# Changing a minibinder against a Cetobacterium MoaD/ThiS family protein

Target, a MoaD/ThiS family protein from Cetobacterium: LQSSWMGKCLPYKRNSTKTRIRRFMLEIRFFATLRNNRGNIVKIPFYQDITGVQLLKIFNISQDQVSIFLVNGFHRSLDTKLCNDDVISIFPPVGGG

Starting binder: QIIKIARNRASLLVESSKDKAKAERFAKNFMSAFEKEVRRKGYKGMSPKEVERFFADFFDKNN

Co-folded model of the target and the binder:
């Protein structure tokens, strides 16, 4: 159900009783050595069809520096298409890799 | 169940690591700590998001 449900992207919500300006964003959480020169949590603009591979390129991370790639707490392949407001967590291999 | 999520994290670390012995030791230590935390909080004390946070905190503290 979850993997087949409309690509898992939820529609943008228009509950604007406020003037809050909402850009399309991704939240990226870096762990261990991946935090170096990047911070713990970084937000970037969401782009149509953006994937984990593209995120790694943006942050100059090679794929062999990634052990676990989570999208909203679920392990996904780096080829997985991301959605607006996704929370991405990236962990390196154990032992300094 | 959240224990399956934790085991999946441990398995992924071992699969992706060059030093299998070190990764397996890390994974074993993580599972021990995780099961102790689940016991402390009770059977339904952790959501999947809390499992992720627990793993992340353990990873940072021990890596």

All structures here were computed, and every binding outcome is a prediction drawn from those models rather than a measurement.

## 1. p.Leu13Arg and p.Glu52His

In the starting binder, the first incumbent, Leu13 rested against target Ile68 and Val94. Binder Glu52 touched target Leu70 and Gly73 and hydrogen-bonded to Ser89. Here is what p.Leu13Arg with p.Glu52His did in the model: it lowered affinity sharply. No reliable complex emerged. Placing a charge against hydrophobic side chains was a plausible cause, though the histidine may have contributed.

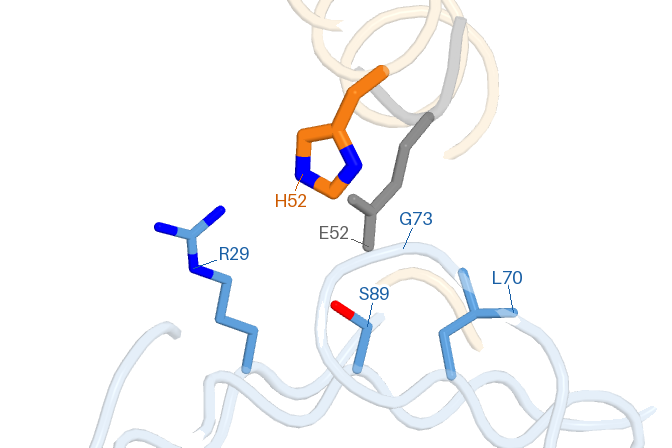
Binder change p.Glu52His, overlaid on the earlier pose near target Arg29, Leu70, Gly73 and Ser89, with the old side chain gray, the new one orange and target residues blue. The close-ups each come from a single predicted structure, whose polar contacts are dashed; the discussion ignores those that don't recur across predictions.

## 2. p.Phe55His and p.Phe59Met

On the binder's third helix, Phe55 contacted target Ile68 and Phe91, while Phe59 met target Ala32, Phe91 and Pro92. With p.Phe55His and p.Phe59Met, binding would probably have been severely compromised. The variant could not be placed with confidence. Polar histidine and flexible methionine may have been poor substitutes for two rigid, hydrophobic rings.

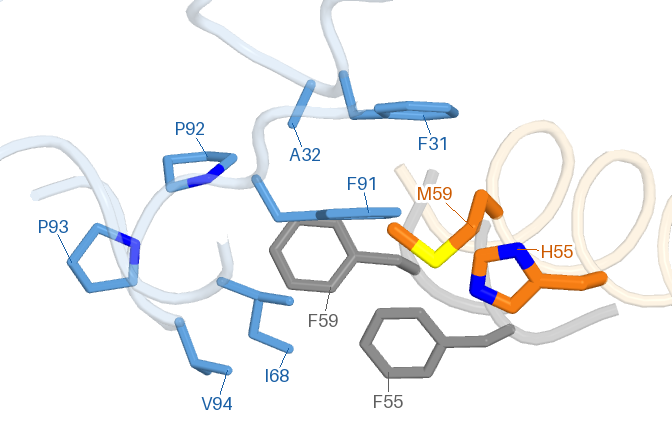
Changes p.Phe55His and p.Phe59Met, overlaid on the earlier pose near target Ala32, Ile68, Phe91 and Pro92.

## 3. p.Ala23Lys and p.Asn63Ser

Binder Ala23, in the second helix, grazed target Val94, and the terminal Asn63 brushed target Ala32, Pro93 and Val94. Versus the incumbent, the variant carrying p.Ala23Lys and p.Asn63Ser was predicted to bind far worse. Its position on the target was uncertain. Such light contacts did not explain the loss, although lysine might have lacked room.

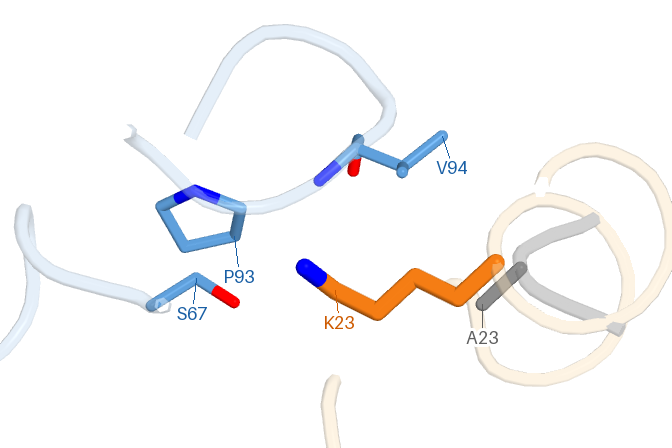
Change p.Ala23Lys, overlaid on the earlier pose near target Ser67, Pro93 and Val94.

## 4. p.Leu12Pro and p.Phe59Tyr

Binder Leu12, in the first helix, lay against target Ile68 and His75, and binder Phe59 against target Ala32, Phe91 and Pro92. The computed consequence of p.Leu12Pro with p.Phe59Tyr was greatly weakened binding, without a dependable pose. Proline lacks the backbone hydrogen a helix needs, and tyrosine brought a hydroxyl to a nonpolar patch; either could have been responsible.

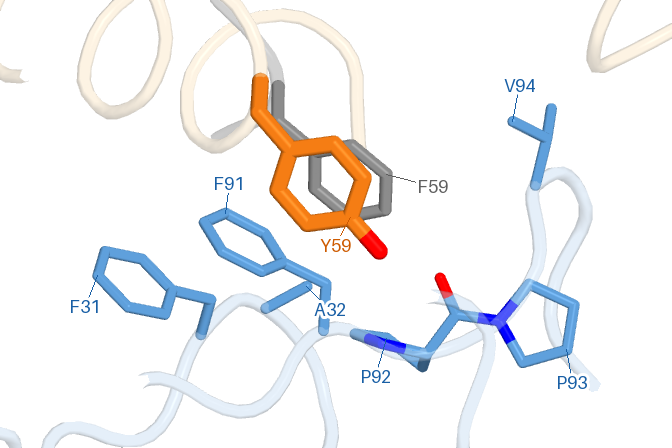
Change p.Phe59Tyr, overlaid on the earlier pose near target Ala32, Phe91 and Pro92.

## 5. p.Ser17Phe and p.Phe59Val

Ser17, in the loop after the binder's first helix, skimmed target Pro93 and Val94, while binder Phe59 covered target Ala32, Phe91 and Pro92. Together, p.Ser17Phe and p.Phe59Val were expected to lower affinity greatly. The model found no convincing arrangement. Phenylalanine may have crowded the loop, or valine may have fallen short of the target.

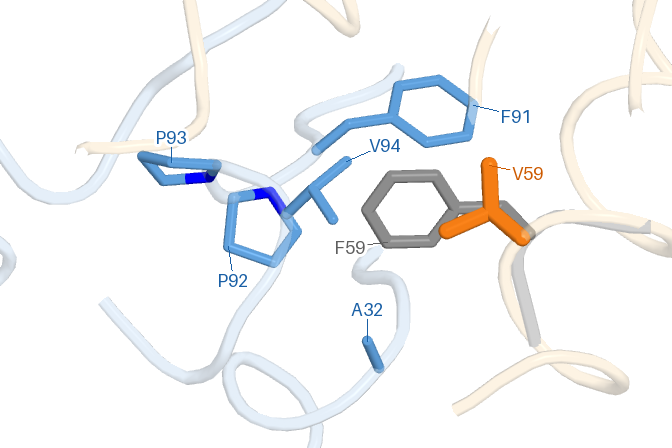
Change p.Phe59Val, overlaid on the earlier pose near target Ala32, Phe91 and Pro92.

## 6. p.Ser16Val and p.Ala23His

Binder Ser16 sat against target Ser67, and binder Ala23 just reached target Val94. Introduced into the incumbent, p.Ser16Val and p.Ala23His produced a large predicted loss in binding. Again the pose was unresolved. Both changes added bulk, suggesting limited space here, but neither was tested alone.

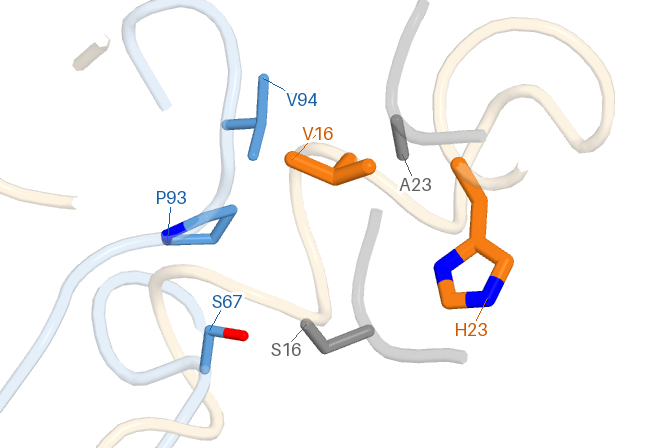
Changes p.Ser16Val and p.Ala23His, overlaid on the earlier pose near target Ser67, Pro93 and Val94.

## 7. p.Phe26Thr and p.Phe55Trp

Binder Phe26, in the second helix, leaned on target Val94, and binder Phe55 on target Ile68 and Phe91. Here is what p.Phe26Thr with p.Phe55Trp did to modelled affinity: it cut it steeply. No trustworthy interface formed. Shrinking one side chain while enlarging the other may have disturbed both the binding face and the binder's own core.

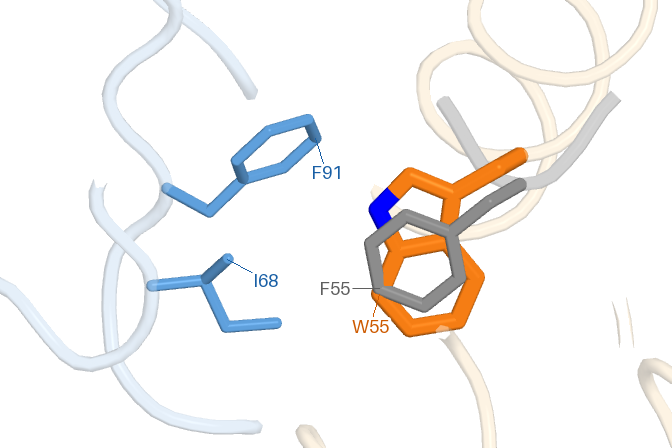
Change p.Phe55Trp beside target Ile68 and Phe91.

## 8. p.Asn8Gln and p.Arg9Ser

In the binder's first helix, Asn8 grazed target His75. Binder Arg9 lay across target Ile68 and Leu70 and hydrogen-bonded to the Gly73 backbone. With p.Asn8Gln and p.Arg9Ser, predicted binding improved, and this variant became the incumbent.

Gln8 now packed against target His75, while Ser9 hydrogen-bonded to it and still touched Ile68. Binder Ile5 gained contact with target Phe74 and a backbone hydrogen bond to His75, and binder Lys22 bonded to the target Gly95 backbone. Binder Leu12 lost its packing against Ile68 and His75, and Phe55 against Ile68. Removing the long arginine perhaps let the helix settle around His75, although the credit belonged to the pair.

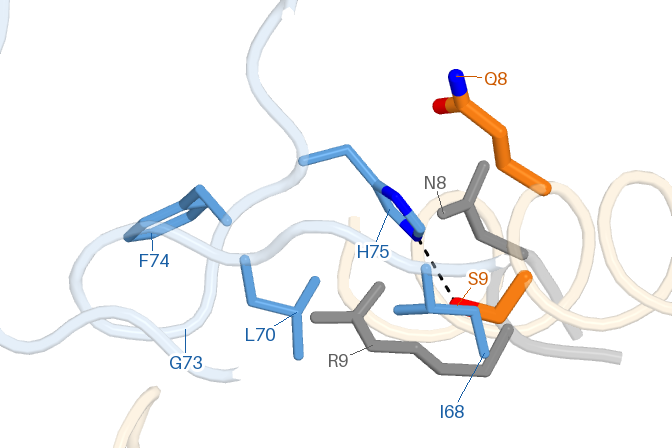
Changes p.Asn8Gln and p.Arg9Ser beside target Ile68, Leu70, Gly73, Phe74 and His75.

## 9. p.Asp60Glu and p.Asn63Phe

Binder Asp60, in the third helix, formed a salt bridge with target Arg35, and binder Asn63 brushed target Ala32, Val94 and Gly95. Versus the incumbent, the variant with p.Asp60Glu and p.Asn63Phe was predicted to bind about equally well, and was not kept.

Glu60 preserved the bridge, and Phe63 spread over target Ala32, Pro92, Pro93 and Val94. However, binder Leu13 and Ala23 lost contact with Val94, and Lys22 lost its bond to Gly95. The gains and losses may have cancelled.

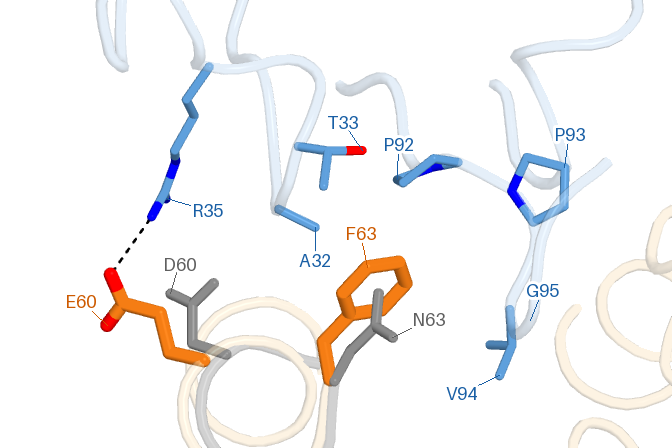
Changes p.Asp60Glu and p.Asn63Phe beside target Ala32, Arg35, Pro92, Pro93 and Val94.

## 10. p.Ile5Val and p.Ser17Asp

Binder Ile5 touched target Phe74 and bonded through its backbone to His75. Binder Ser17 now hydrogen-bonded to the target Val94 backbone. The predicted consequence of p.Ile5Val with p.Ser17Asp was much weaker binding, with no credible pose. Valine offered less hydrophobic surface, and aspartate replaced a hydrogen-bond donor with a negative charge, so either contact might have failed.

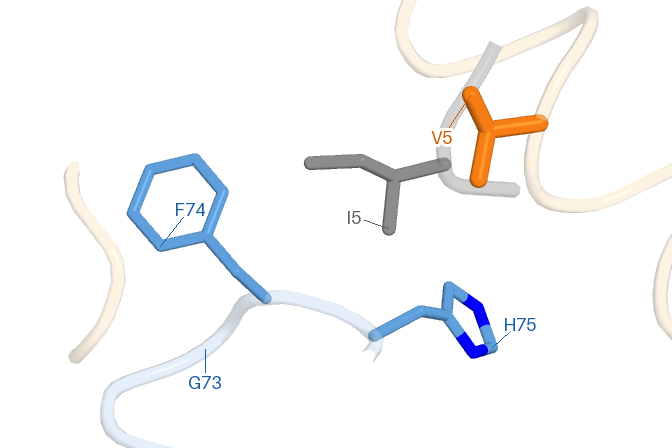
Change p.Ile5Val, overlaid on the earlier pose near target Gly73, Phe74 and His75.

## 11. p.Leu13Val and p.Glu52Leu

Binder Leu13 contacted target Ile68 and Val94. Binder Glu52 now formed a salt bridge with target Arg29, besides touching and hydrogen-bonding to Ser89. The combination of p.Leu13Val and p.Glu52Leu was expected to reduce affinity substantially.

Val13 retained both partners, but Leu52 met only target Gly73. Binder Ile5 lost its hold on target Phe74 and His75, and Ser9 left Ile68. New contacts from binder Leu12 to target His75 and from Asp60 to the Ala32 backbone apparently did not compensate. The altered side-chain shapes may have shifted the first helix.

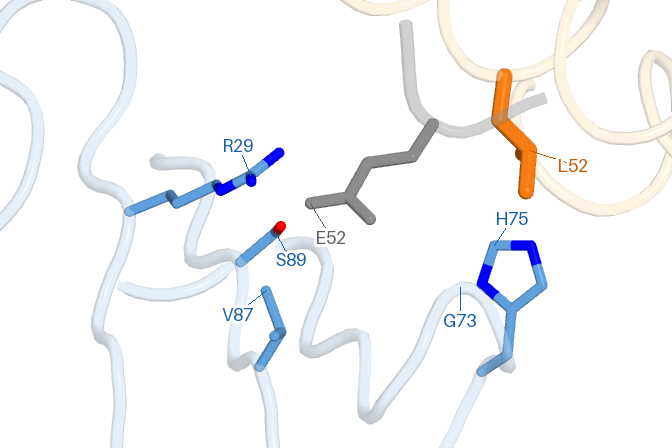
Change p.Glu52Leu beside target Arg29, Gly73 and Ser89.

## 12. p.Lys49Met and p.Glu52Ala

In the binder's third helix, Lys49 had no consistent target partner, whereas Glu52 engaged target Arg29 and Ser89. Introduced into the incumbent, p.Lys49Met and p.Glu52Ala produced a predicted gain in binding, and both were carried forward.

Met49 reached target Asn72, while Ala52 only grazed Leu70 and Phe91. Binder Leu12 and Phe55 regained target Ile68, and Ser9 added a backbone hydrogen bond to His75, although Ala23 left Val94 and Phe59 left Phe91. The Arg29 salt bridge was thus dispensable in this setting. Alanine may have allowed a closer fit than histidine or leucine, but its effect could not be separated from methionine's.

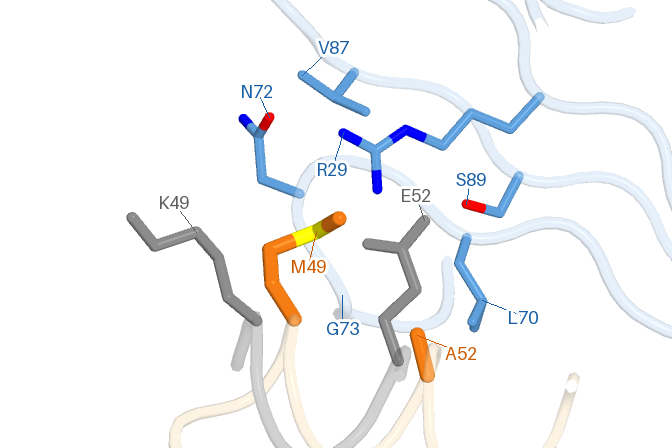
Changes p.Lys49Met and p.Glu52Ala beside target Arg29, Leu70, Asn72 and Ser89.

## 13. p.Gln8Glu and p.Ala56Ser

Binder Gln8 rested on target His75, and Ala56, in the binder's third helix, nestled against target Phe31 and Phe91. Here is what p.Gln8Glu with p.Ala56Ser did to computed affinity: it lowered it. Both new residues kept the same partners, so the contacts alone gave no explanation. A hydroxyl against two aromatic rings, or the added charge, may have been costly.

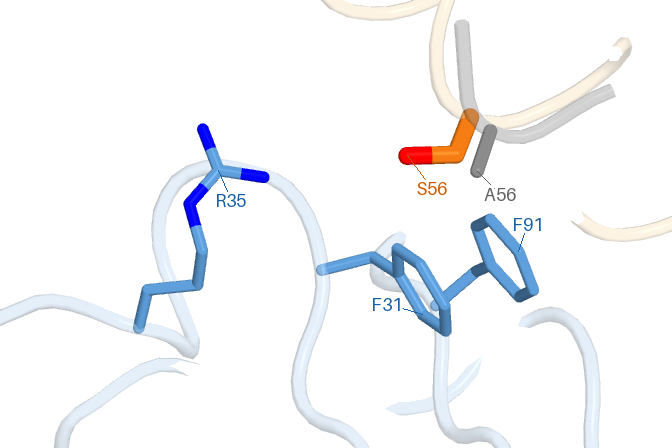
Change p.Ala56Ser beside target Phe31, Arg35 and Phe91.

## 14. p.Ser9Trp and p.Phe55Tyr

Binder Ser9 hydrogen-bonded to target His75 through both side chain and backbone, and binder Phe55 contacted target Ile68 and Phe91. With p.Ser9Trp and p.Phe55Tyr, binding would probably have been badly compromised.

Tyr55 kept both partners, but Trp9 lay on target Leu70 without the hydrogen bonds. Binder Ile5 lost its bond to His75, Gln8 its packing there, and Leu12 its contact with Ile68. This suggested that tryptophan displaced the first helix, though a cost from tyrosine remained possible.

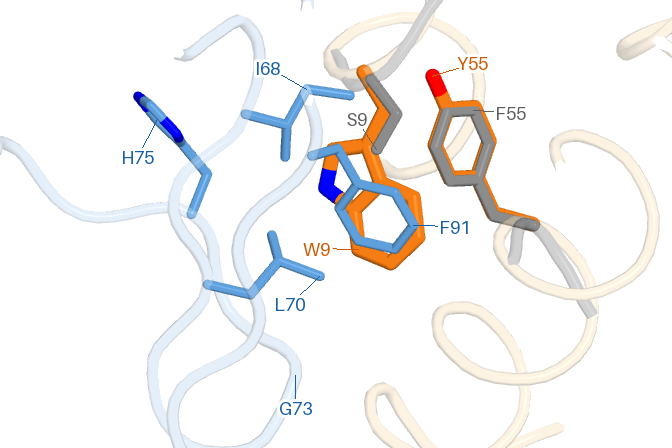
Changes p.Ser9Trp and p.Phe55Tyr beside target Ile68, Leu70, His75 and Phe91.

## 15. p.Ser11Asp and p.Lys61Arg

Neither Ser11, in the binder's first helix, nor Lys61, in its third, made lasting contact with the target. Versus the incumbent, the variant with p.Ser11Asp and p.Lys61Arg was predicted to bind about as well, and was set aside. Both replacements also stayed off the interface, which likely explained the tolerance. Elsewhere, binder Phe59 regained target Phe91 while Lys22 lost Val94.

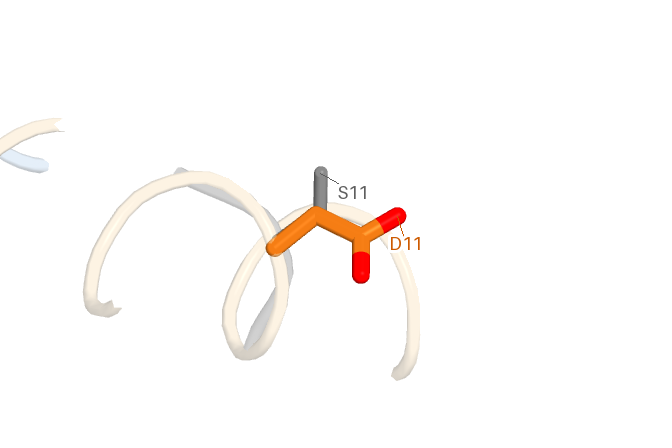
Change p.Ser11Asp, with no target residue near enough to be drawn.

## 16. p.Lys28Arg and p.Asn63Gln

Binder Lys28, in the second helix, had no regular target contact. Binder Asn63 now lay against target Val94 and hydrogen-bonded to the Gly95 backbone. The modelled consequence of p.Lys28Arg with p.Asn63Gln was essentially preserved binding, so the incumbent stayed. Arg28 found no partner, and Gln63 merely brushed target Ala32 and Gly95. The terminal hydrogen bond therefore seemed to contribute little.

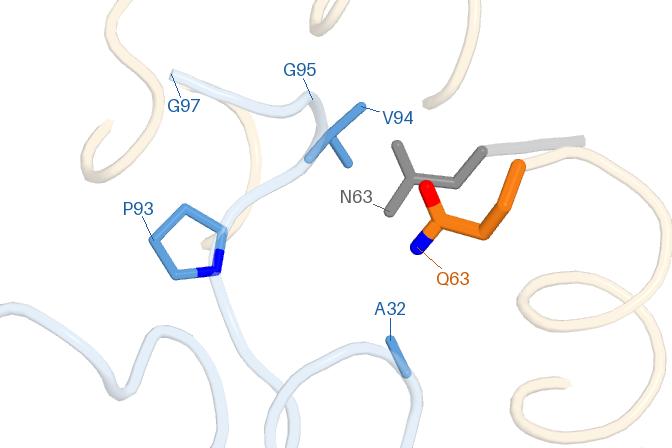
Change p.Asn63Gln beside target Ala32, Pro93, Val94 and Gly95.

## 17. p.Lys61Arg and p.Asn63Gln

Binder Lys61 lacked a steady partner, while binder Asn63 engaged target Val94 and Gly95. Together, p.Lys61Arg and p.Asn63Gln were expected to leave affinity roughly intact, and neither was adopted. Arg61 stayed clear of the target and Gln63 only grazed target Ala32, again suggesting a forgiving end of the chain.

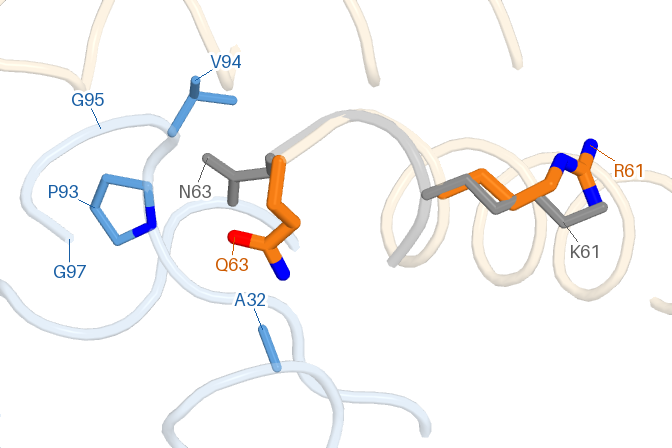
Changes p.Lys61Arg and p.Asn63Gln beside target Ala32, Pro93, Val94 and Gly95.

## What the predictions favored

The best design was variant 12, carrying p.Asn8Gln, p.Arg9Ser, p.Lys49Met and p.Glu52Ala. It had a confidently modelled interface and was predicted to bind far better than the starting binder.

Final binder: QIIKIARQSASLLVESSKDKAKAERFAKNFMSAFEKEVRRKGYKGMSPMEVARFFADFFDKNN

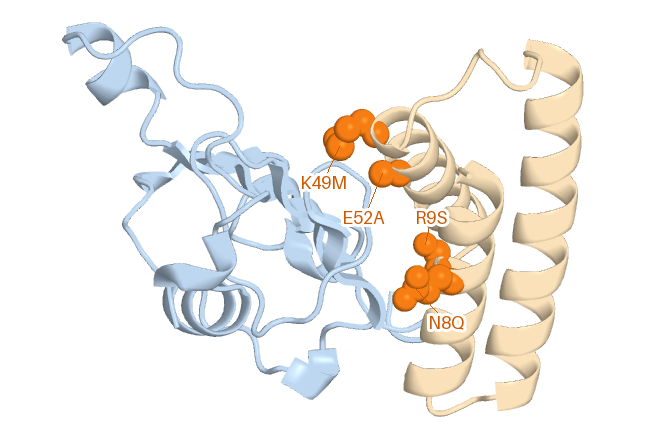
The whole final complex, with the target pale blue, the binder pale orange and side chains that differ from the start as orange spheres.

The predictions favored a hydrophobic center, with binder Leu12, Leu13 and Phe26 covering target Ile68 and Val94 between them. Alongside, binder Phe55, Ala56 and Phe59 met the patch formed by target Phe31, Ala32, Ile68, Phe91 and Pro92. Every variant replacing one of these binder residues fared worse, although each also carried a second change.

Around target Asn72 to His75, the models preferred hydrophobic Ile5, neutral Gln8 and a small, hydrogen-bonding Ser9 on the binder, plus Met49 paired with a small Ala52. Serines at binder positions 16 and 17 lay by target Ser67 and Val94. Either acid at position 60 paired with target Arg35, and positions 11, 28, 61 and 63 tolerated some substitutions without predicted benefit.

With the caution that paired changes left individual blame uncertain, the predictions argued against proline in the first helix, added polarity in the hydrophobic center, resizing the interface phenylalanines, and bulk at binder positions 9, 16, 17, 23 and 52.